# A minibinder on the strands and loops of a BppU N-terminal domain

The binder covered a surface of the BppU N-terminal domain-containing protein made up of the start of the chain, an exposed strand edge, a patch of aliphatic side chains and a loop bearing a tyrosine. The 93-residue design met this surface with two strands, two helices and their loops.

Target sequence: MAAIANLSIDQGATFNSDVTVKDANGNAFNLTGYTASAKMAKGYSSTRTRTTISCTVSGDPTTGIVTMSLTADQTNSLEEGRYVYDLEILQTSSSTITRVIEGIITVRPSVTT

Starting binder: GEVYYWHAYEDGGRIEADLFRAPSPREATRRILRFIYAMHRAAGDSPEEAREWVREAVRAVREALRKGEEPPVNVEASLEELEEAYREWLAEQ

The two are predicted to dock like this:
């Protein structure tokens, strides 16, 4: 069932999420020559603090896959609550930046910490 | 003219960012505003809370466009196109 790509992060737990970027024909977008960047914030305003989410383009960029990640230490440092997030890809040859995901991340408090 | 935009979905535990086509920047923007509303509703916000998130997003885009900066959401429209799309979105509510 297709649904909006809202994600959850548990404080103190490692976070990983894979995204497949598709082209106009529905095939995997070839990410050769691209890098990826993701950020999250408590709102859209420019005055909100942005937290960087680590991004890795697949070792085979023809797969169209980007992995977003945060370490357990990073998630433990996050304030709980609702964040907006995005993922951008940058074509280094043209310096073109394209935002390919927008969504919500909910950071849930840890019971065990 | 015709523009492209990405829209992300979760399907079977996987996230896909699919590329969509809209006939104009105004229409693409209107669809993005609908998506922002929908994602905040899916996160558990009431209709009024989700509308407030759309309002905040539009304010942030407007600020960015006036400053010549990249907007914080996936909008590639002029200020006029943004305001038209927002007006149309409001009329649908």
């Amino acid at each position: 069932m297709a649904a909006i790509a809202n994600l959850s992060i548990d404080q103190g737990a490692t976070f990983n999420s894979d995204v497949t970027v598709k082209d106009a024909n529905g095939n995997a977008f070839n990410l050769t020559g691209y890098t990826a960047s993701a950020k999250m914030a408590k709102g859209y305003s420019s005055t909100r603090t942005r937290t960087t989410i680590s991004c890795t383009v697949s070792g085979d960029p023809t797969t169209g896959i980007v992995t977003m990640s945060l370490t357990a230490d990073q998630t433990n440092s996050l304030e709980e609550g609702r964040y907006v997030y995005d993922l951008e890809i940058l074509q280094t040859s043209s310096s073109t930046i394209t935002r390919v995901i927008e969504g919500i991340i909910t950071v849930r408090p840890s019971v065990t910490t | 003219g015709e523009v492209y935009y990405w829209h992300a979905y979760e399907d079977g535990g996987r996230i896909e960012a699919d590329l969509f086509r809209a006939p104009s920047p105004r229409e693409a923007t209107r669809r993005i505003l609908r998506f922002i509303y929908a994602m905040h509703r899916a996160a558990g916000d009431s209709p009024e809370e989700a509308r407030e998130w759309v309002r905040e997003a539009v304010r942030a885009v407007r600020e960015a466009l006036r400053k010549g900066e990249e907007p914080p959401v996936n909008v590639e429209a002029s200020l006029e196109e943004l305001e038209e799309a927002y007006r149309e979105w409001l009329a649908e509510q």

All structures and effects on binding described here were predicted by computation, and none was measured at the bench. Each variant made one swap in the incumbent, the best design up to that point.

## The strand edge and the hydrophobic patch

E16R, in the binder's second strand, left the calculation indifferent. Glu16 had formed a salt bridge with target Lys22, whereas arginine only grazed that lysine and target Thr20. The ion pair apparently mattered little, and the starting design remained the incumbent.

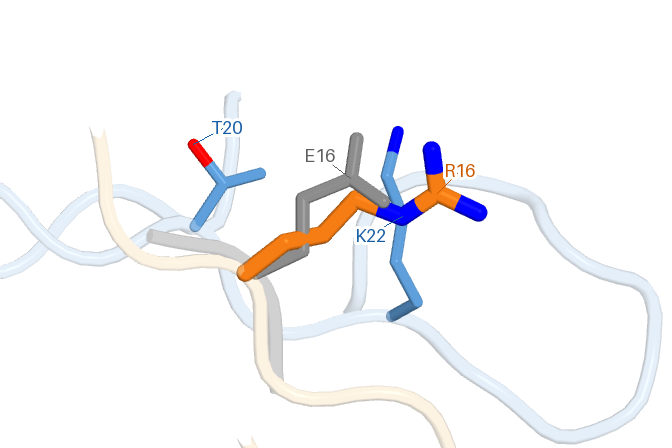
E16R beside target Thr20 and Lys22, with the old side chain in gray, the new one in orange and target residues in blue. Here and below, any dashes link polar atoms that lie close in one sampled model; the description keeps to bonds found in a majority of the models.

W6Y, in the first strand, was favored and carried forward. Tryptophan had rested against target Val21, Phe29, Thr98 and Val100. Tyrosine gave up Phe29, kept the others and added a hydrogen bond to the backbone of target Lys22. Its advantage probably lay in pairing an aromatic ring for the patch with a hydroxyl for the strand edge.

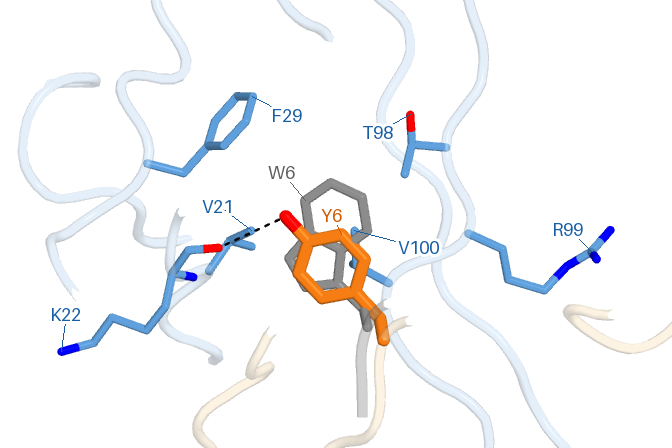
W6Y among target Val21, Lys22, Phe29, Thr98 and Val100.

A17I, in the second strand, was strongly disfavored. Alanine had touched target Val100 and paired through its backbone with target Thr20 and Lys22. Isoleucine kept all this and also reached target Val19, Val21 and Ile101, but binder Tyr6 lost its Val21 contact and its hydrogen bond. The larger side chain seems to have crowded its neighbor out.

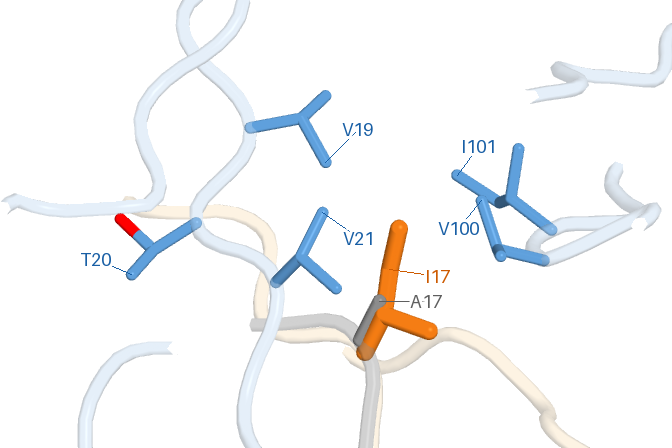
A17I with target Val19, Thr20, Val21, Val100 and Ile101.

## The first helix and the target's N-terminus

F35N, in the first helix, made no real difference and was not kept. Phenylalanine had only brushed target Ile4, and asparagine was just as marginal against target Met1. The binder's first strand shifted its backbone pairing from target Ala3 to Ile4, and other gains may have offset contacts lost at binder Tyr6.

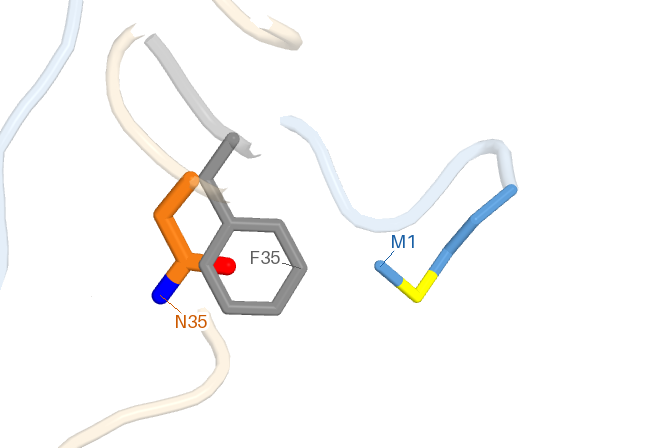
F35N with target Met1.

I32E, in the same helix, was strongly favored by the calculation and gave the new incumbent. Isoleucine had scarcely reached target Glu102, and glutamate now put a like charge beside it, which would ordinarily be a liability. The direct contact therefore did not explain the gain. Elsewhere, binder Ala17, Phe35 and Ala38 settled against target Val21, Glu102 and Ile4, respectively, so the benefit may have come from how the whole binder sat.

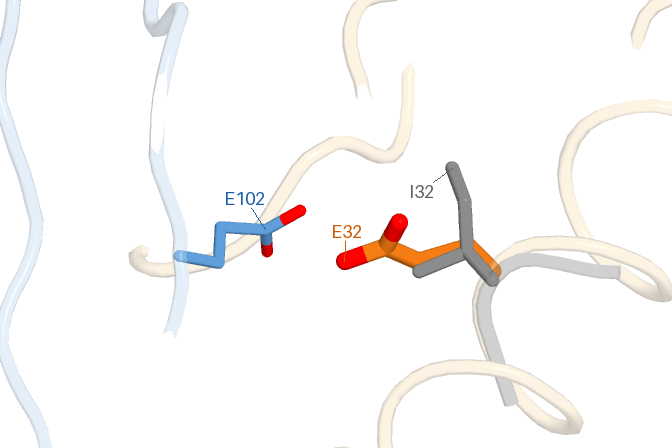
I32E beside target Glu102.

With Y9D, in the first strand, the design was heavily disfavored. Tyrosine had lain along target Ala2, Ala3 and Ile4, while aspartate hardly reached Ala3. A short, charged side chain was presumably poor cover for this nonpolar stretch, and binder Tyr6 also lost much of its usual footing.

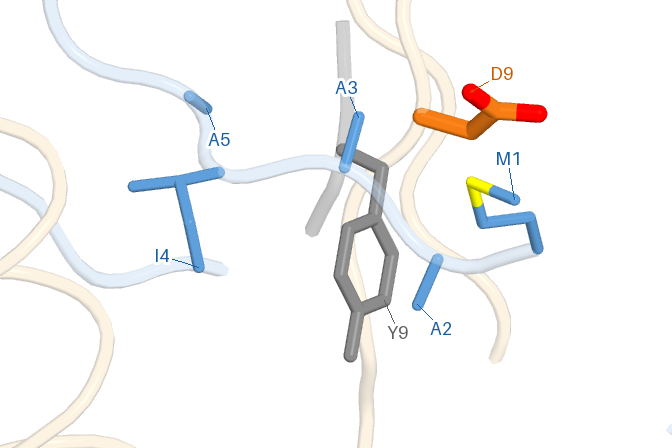
Y9D alongside target Met1 through Ala5.

## Around the target's Arg82, Ile101 and Glu102

D45G, in the loop after the first helix, was neither favored nor disfavored, so the incumbent stood. The aspartate's salt bridge to target Arg82 disappeared, leaving glycine in only faint contact. Surface ion pairs often earn little because water competes for the charges, which may have applied here.

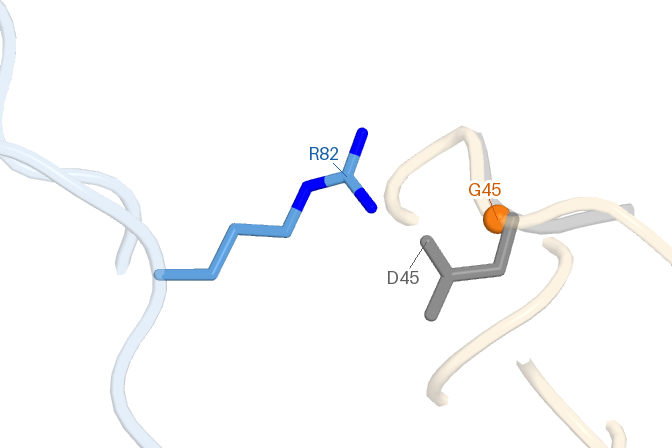
D45G next to target Arg82.

E32L was strongly disfavored by the calculation. Leucine removed the like charge near target Glu102 and, much like the original isoleucine, made almost no contact of its own. Binder Tyr6 lost its hold on target Val21 and Lys22. Glutamate had now outperformed two aliphatic residues, suggesting a preference for polarity or charge that the local contacts did not account for.

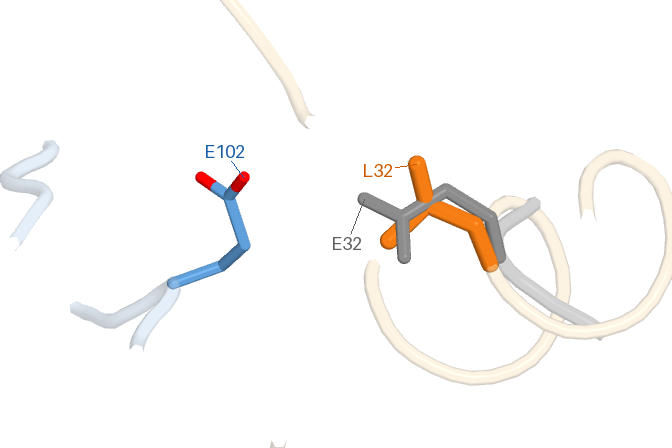
E32L beside target Glu102.

A8V, in the first strand, was disfavored. Alanine and valine both sat against target Ile101, so the added bulk found no new partner. Meanwhile binder Ile15, Ala38 and Met39 drew away from target Leu7, Ile4 and Glu102, respectively, as though valine had propped the interface open.

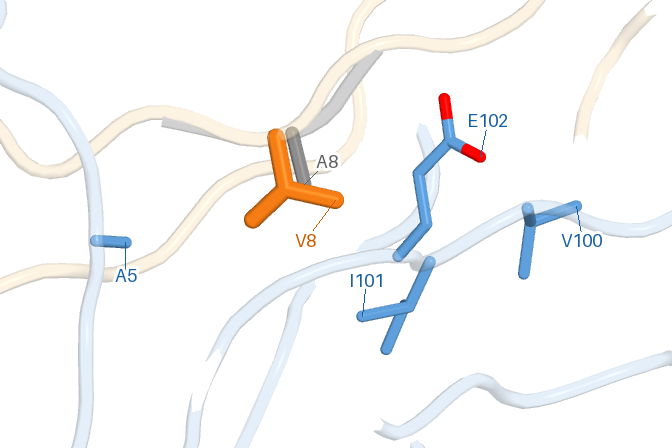
A8V among target Ala5, Val100, Ile101 and Glu102.

D45E came out level with the incumbent and was set aside. Glutamate preserved the salt bridge to target Arg82 and also lay against that side chain, while binder Ala43 stopped doing so. Together with the glycine variant, this suggested an undemanding loop position.

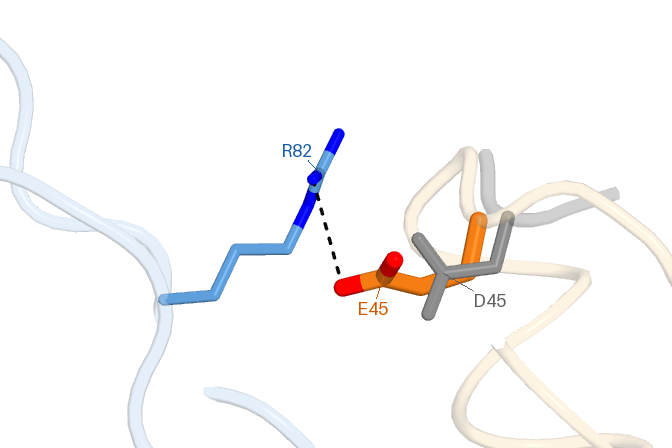
D45E next to target Arg82.

## Along the binder's paired strands

L19V, in the second strand, changed little in the calculation, and leucine stayed. Valine met target Asp23 and Ala24 just as leucine had, so the shorter side chain appeared sufficient for this target loop.

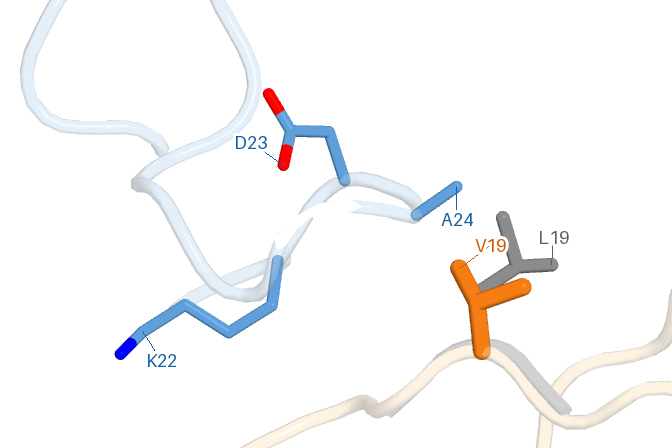
L19V with target Lys22, Asp23 and Ala24.

E10P, in the first strand, was disfavored. Glu10 had shared a backbone hydrogen bond with target Ala3. Proline nestled against target Ala3, Ile4 and Ala5 but lost that bond. With no amide hydrogen and a constrained backbone, proline pairs poorly in strands, and the extra packing apparently did not compensate.

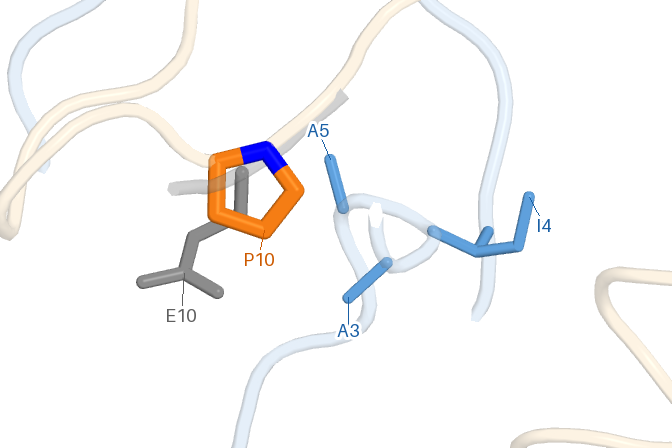
E10P alongside target Ala3, Ile4 and Ala5.

For D18V, in the second strand, the calculation disfavored the change. Aspartate had just skimmed target Lys22, and valine made no consistent contact with the target. Binder Ala38 also slipped off target Ile4, but these small changes offered no clear explanation.

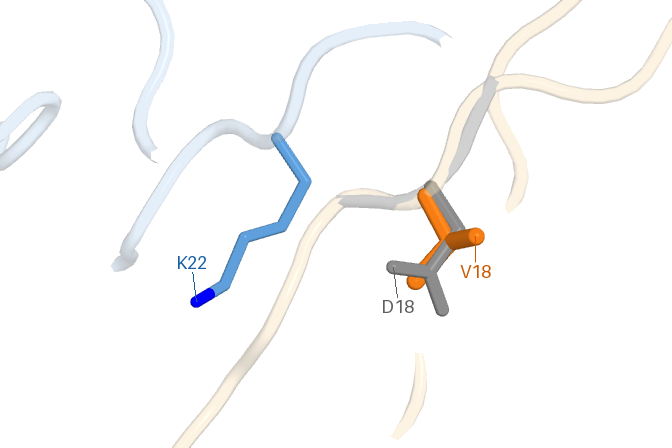
D18V with target Lys22.

## The target's Tyr44 loop and N-terminal stretch

I36V, in the first helix, was about even with the incumbent and was not adopted. Valine settled against target Tyr44, which isoleucine had only grazed. Binder Glu70 gained a salt bridge with target Arg99 but also neared the like charge of target Glu88, and binder Ala38 left target Ile4. These changes may have cancelled out.

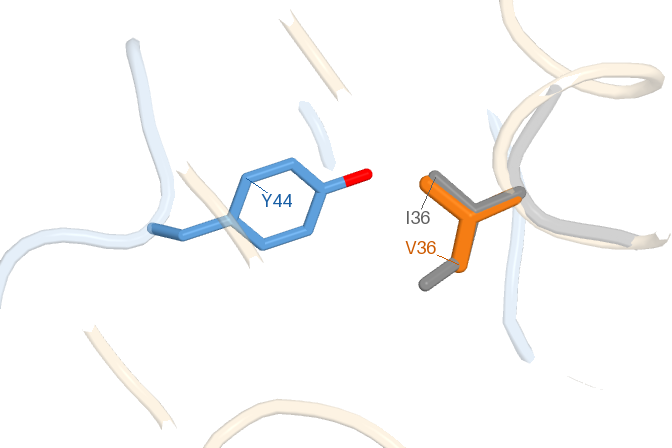
I36V beside target Tyr44.

H40F, a turn farther along the helix, was strongly disfavored. Histidine had contacted target Tyr44 and Ile104 and hydrogen-bonded to the tyrosine. Phenylalanine extended the packing to target Arg82 and Val84 but could not make that bond. Binder Ala43 also lost its backbone hydrogen bond to target Arg82 and its contact with Ile104. Polar interactions here seemed to be worth more than added hydrophobic surface.

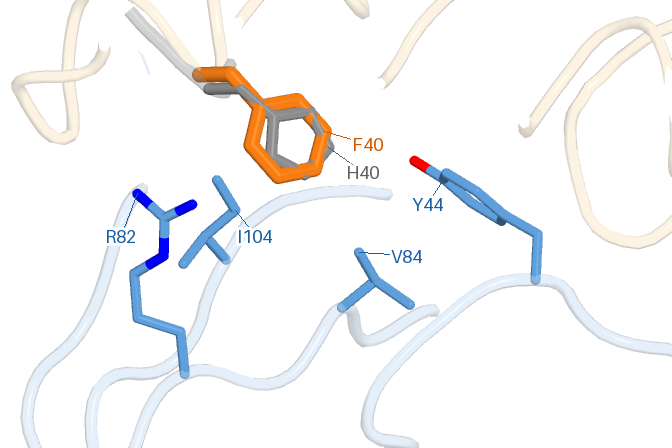
H40F among target Tyr44, Arg82, Val84 and Ile104.

Y9N was disfavored by a wide margin. Asparagine replaced the tyrosine's broad contact across target Ala2, Ala3 and Ile4 with a glancing one at Ala3, and binder Tyr6 was again unsettled. Since a neutral residue fared as aspartate had, loss of the ring was a likelier cause than charge.

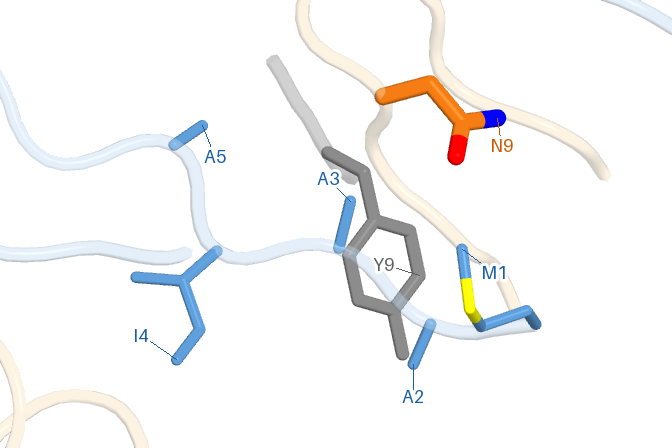
Y9N alongside target Met1 through Ala5.

H7F, in the first strand, was disfavored by the calculation. Histidine had been at the fringe of target Val100 and Glu102, and phenylalanine only brushed Val100. The cost may have been indirect, since binder Ala38 and Met39 came off target Ile4 and binder His40 lost its packing against target Tyr44.

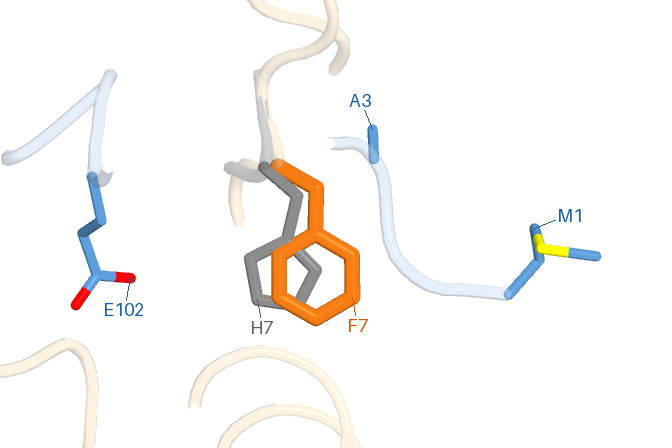
H7F with target Met1, Ala3 and Glu102.

## The interface as a whole

The best design carried W6Y and I32E. The calculation strongly favored it over the start, and its interface was predicted with confidence.

Final binder: GEVYYYHAYEDGGRIEADLFRAPSPREATRRELRFIYAMHRAAGDSPEEAREWVREAVRAVREALRKGEEPPVNVEASLEELEEAYREWLAEQ

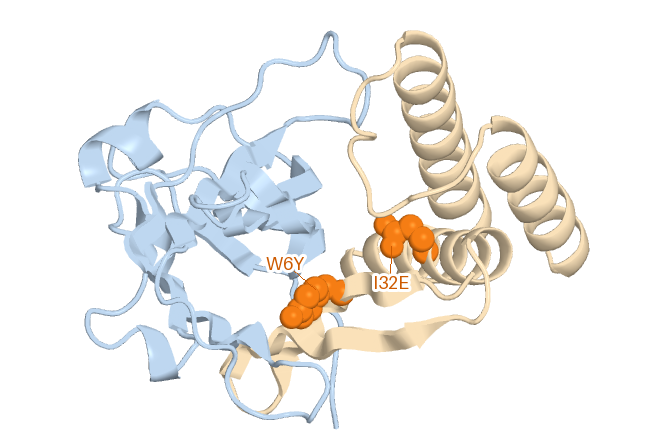
The final complex, with the target in pale blue, the binder in pale orange and the changed side chains, Tyr6 and Glu32, as orange spheres.

The predictions favored a binder whose strands paired with the target backbone, through binder Glu10 at target Ala3 and binder Ile15 and Ala17 along target Thr20 to Lys22. On those strands they preferred tyrosine at position 6, to pack and hydrogen-bond at once, tyrosine at 9, to cover the target's nonpolar N-terminus, and small alanines at 8 and 17. In the first helix they preferred a hydrogen-bonding histidine at 40 and, for unclear reasons, glutamate at 32.

Binder Met39 against target Ile4 and Ile104, the second helix around target Tyr44, and binder Asn74 at target Arg99 and Glu102 also contributed to the modelled interface, though none was varied. Binder positions 16, 19, 35, 36 and 45 tolerated the swaps tried, even when a salt bridge was lost.

For predicted binding, the changes to avoid in the binder were branched bulk at 8 or 17, short polar residues at 9, proline at 10, phenylalanine at 7 or 40, valine at 18 and aliphatic residues at 32.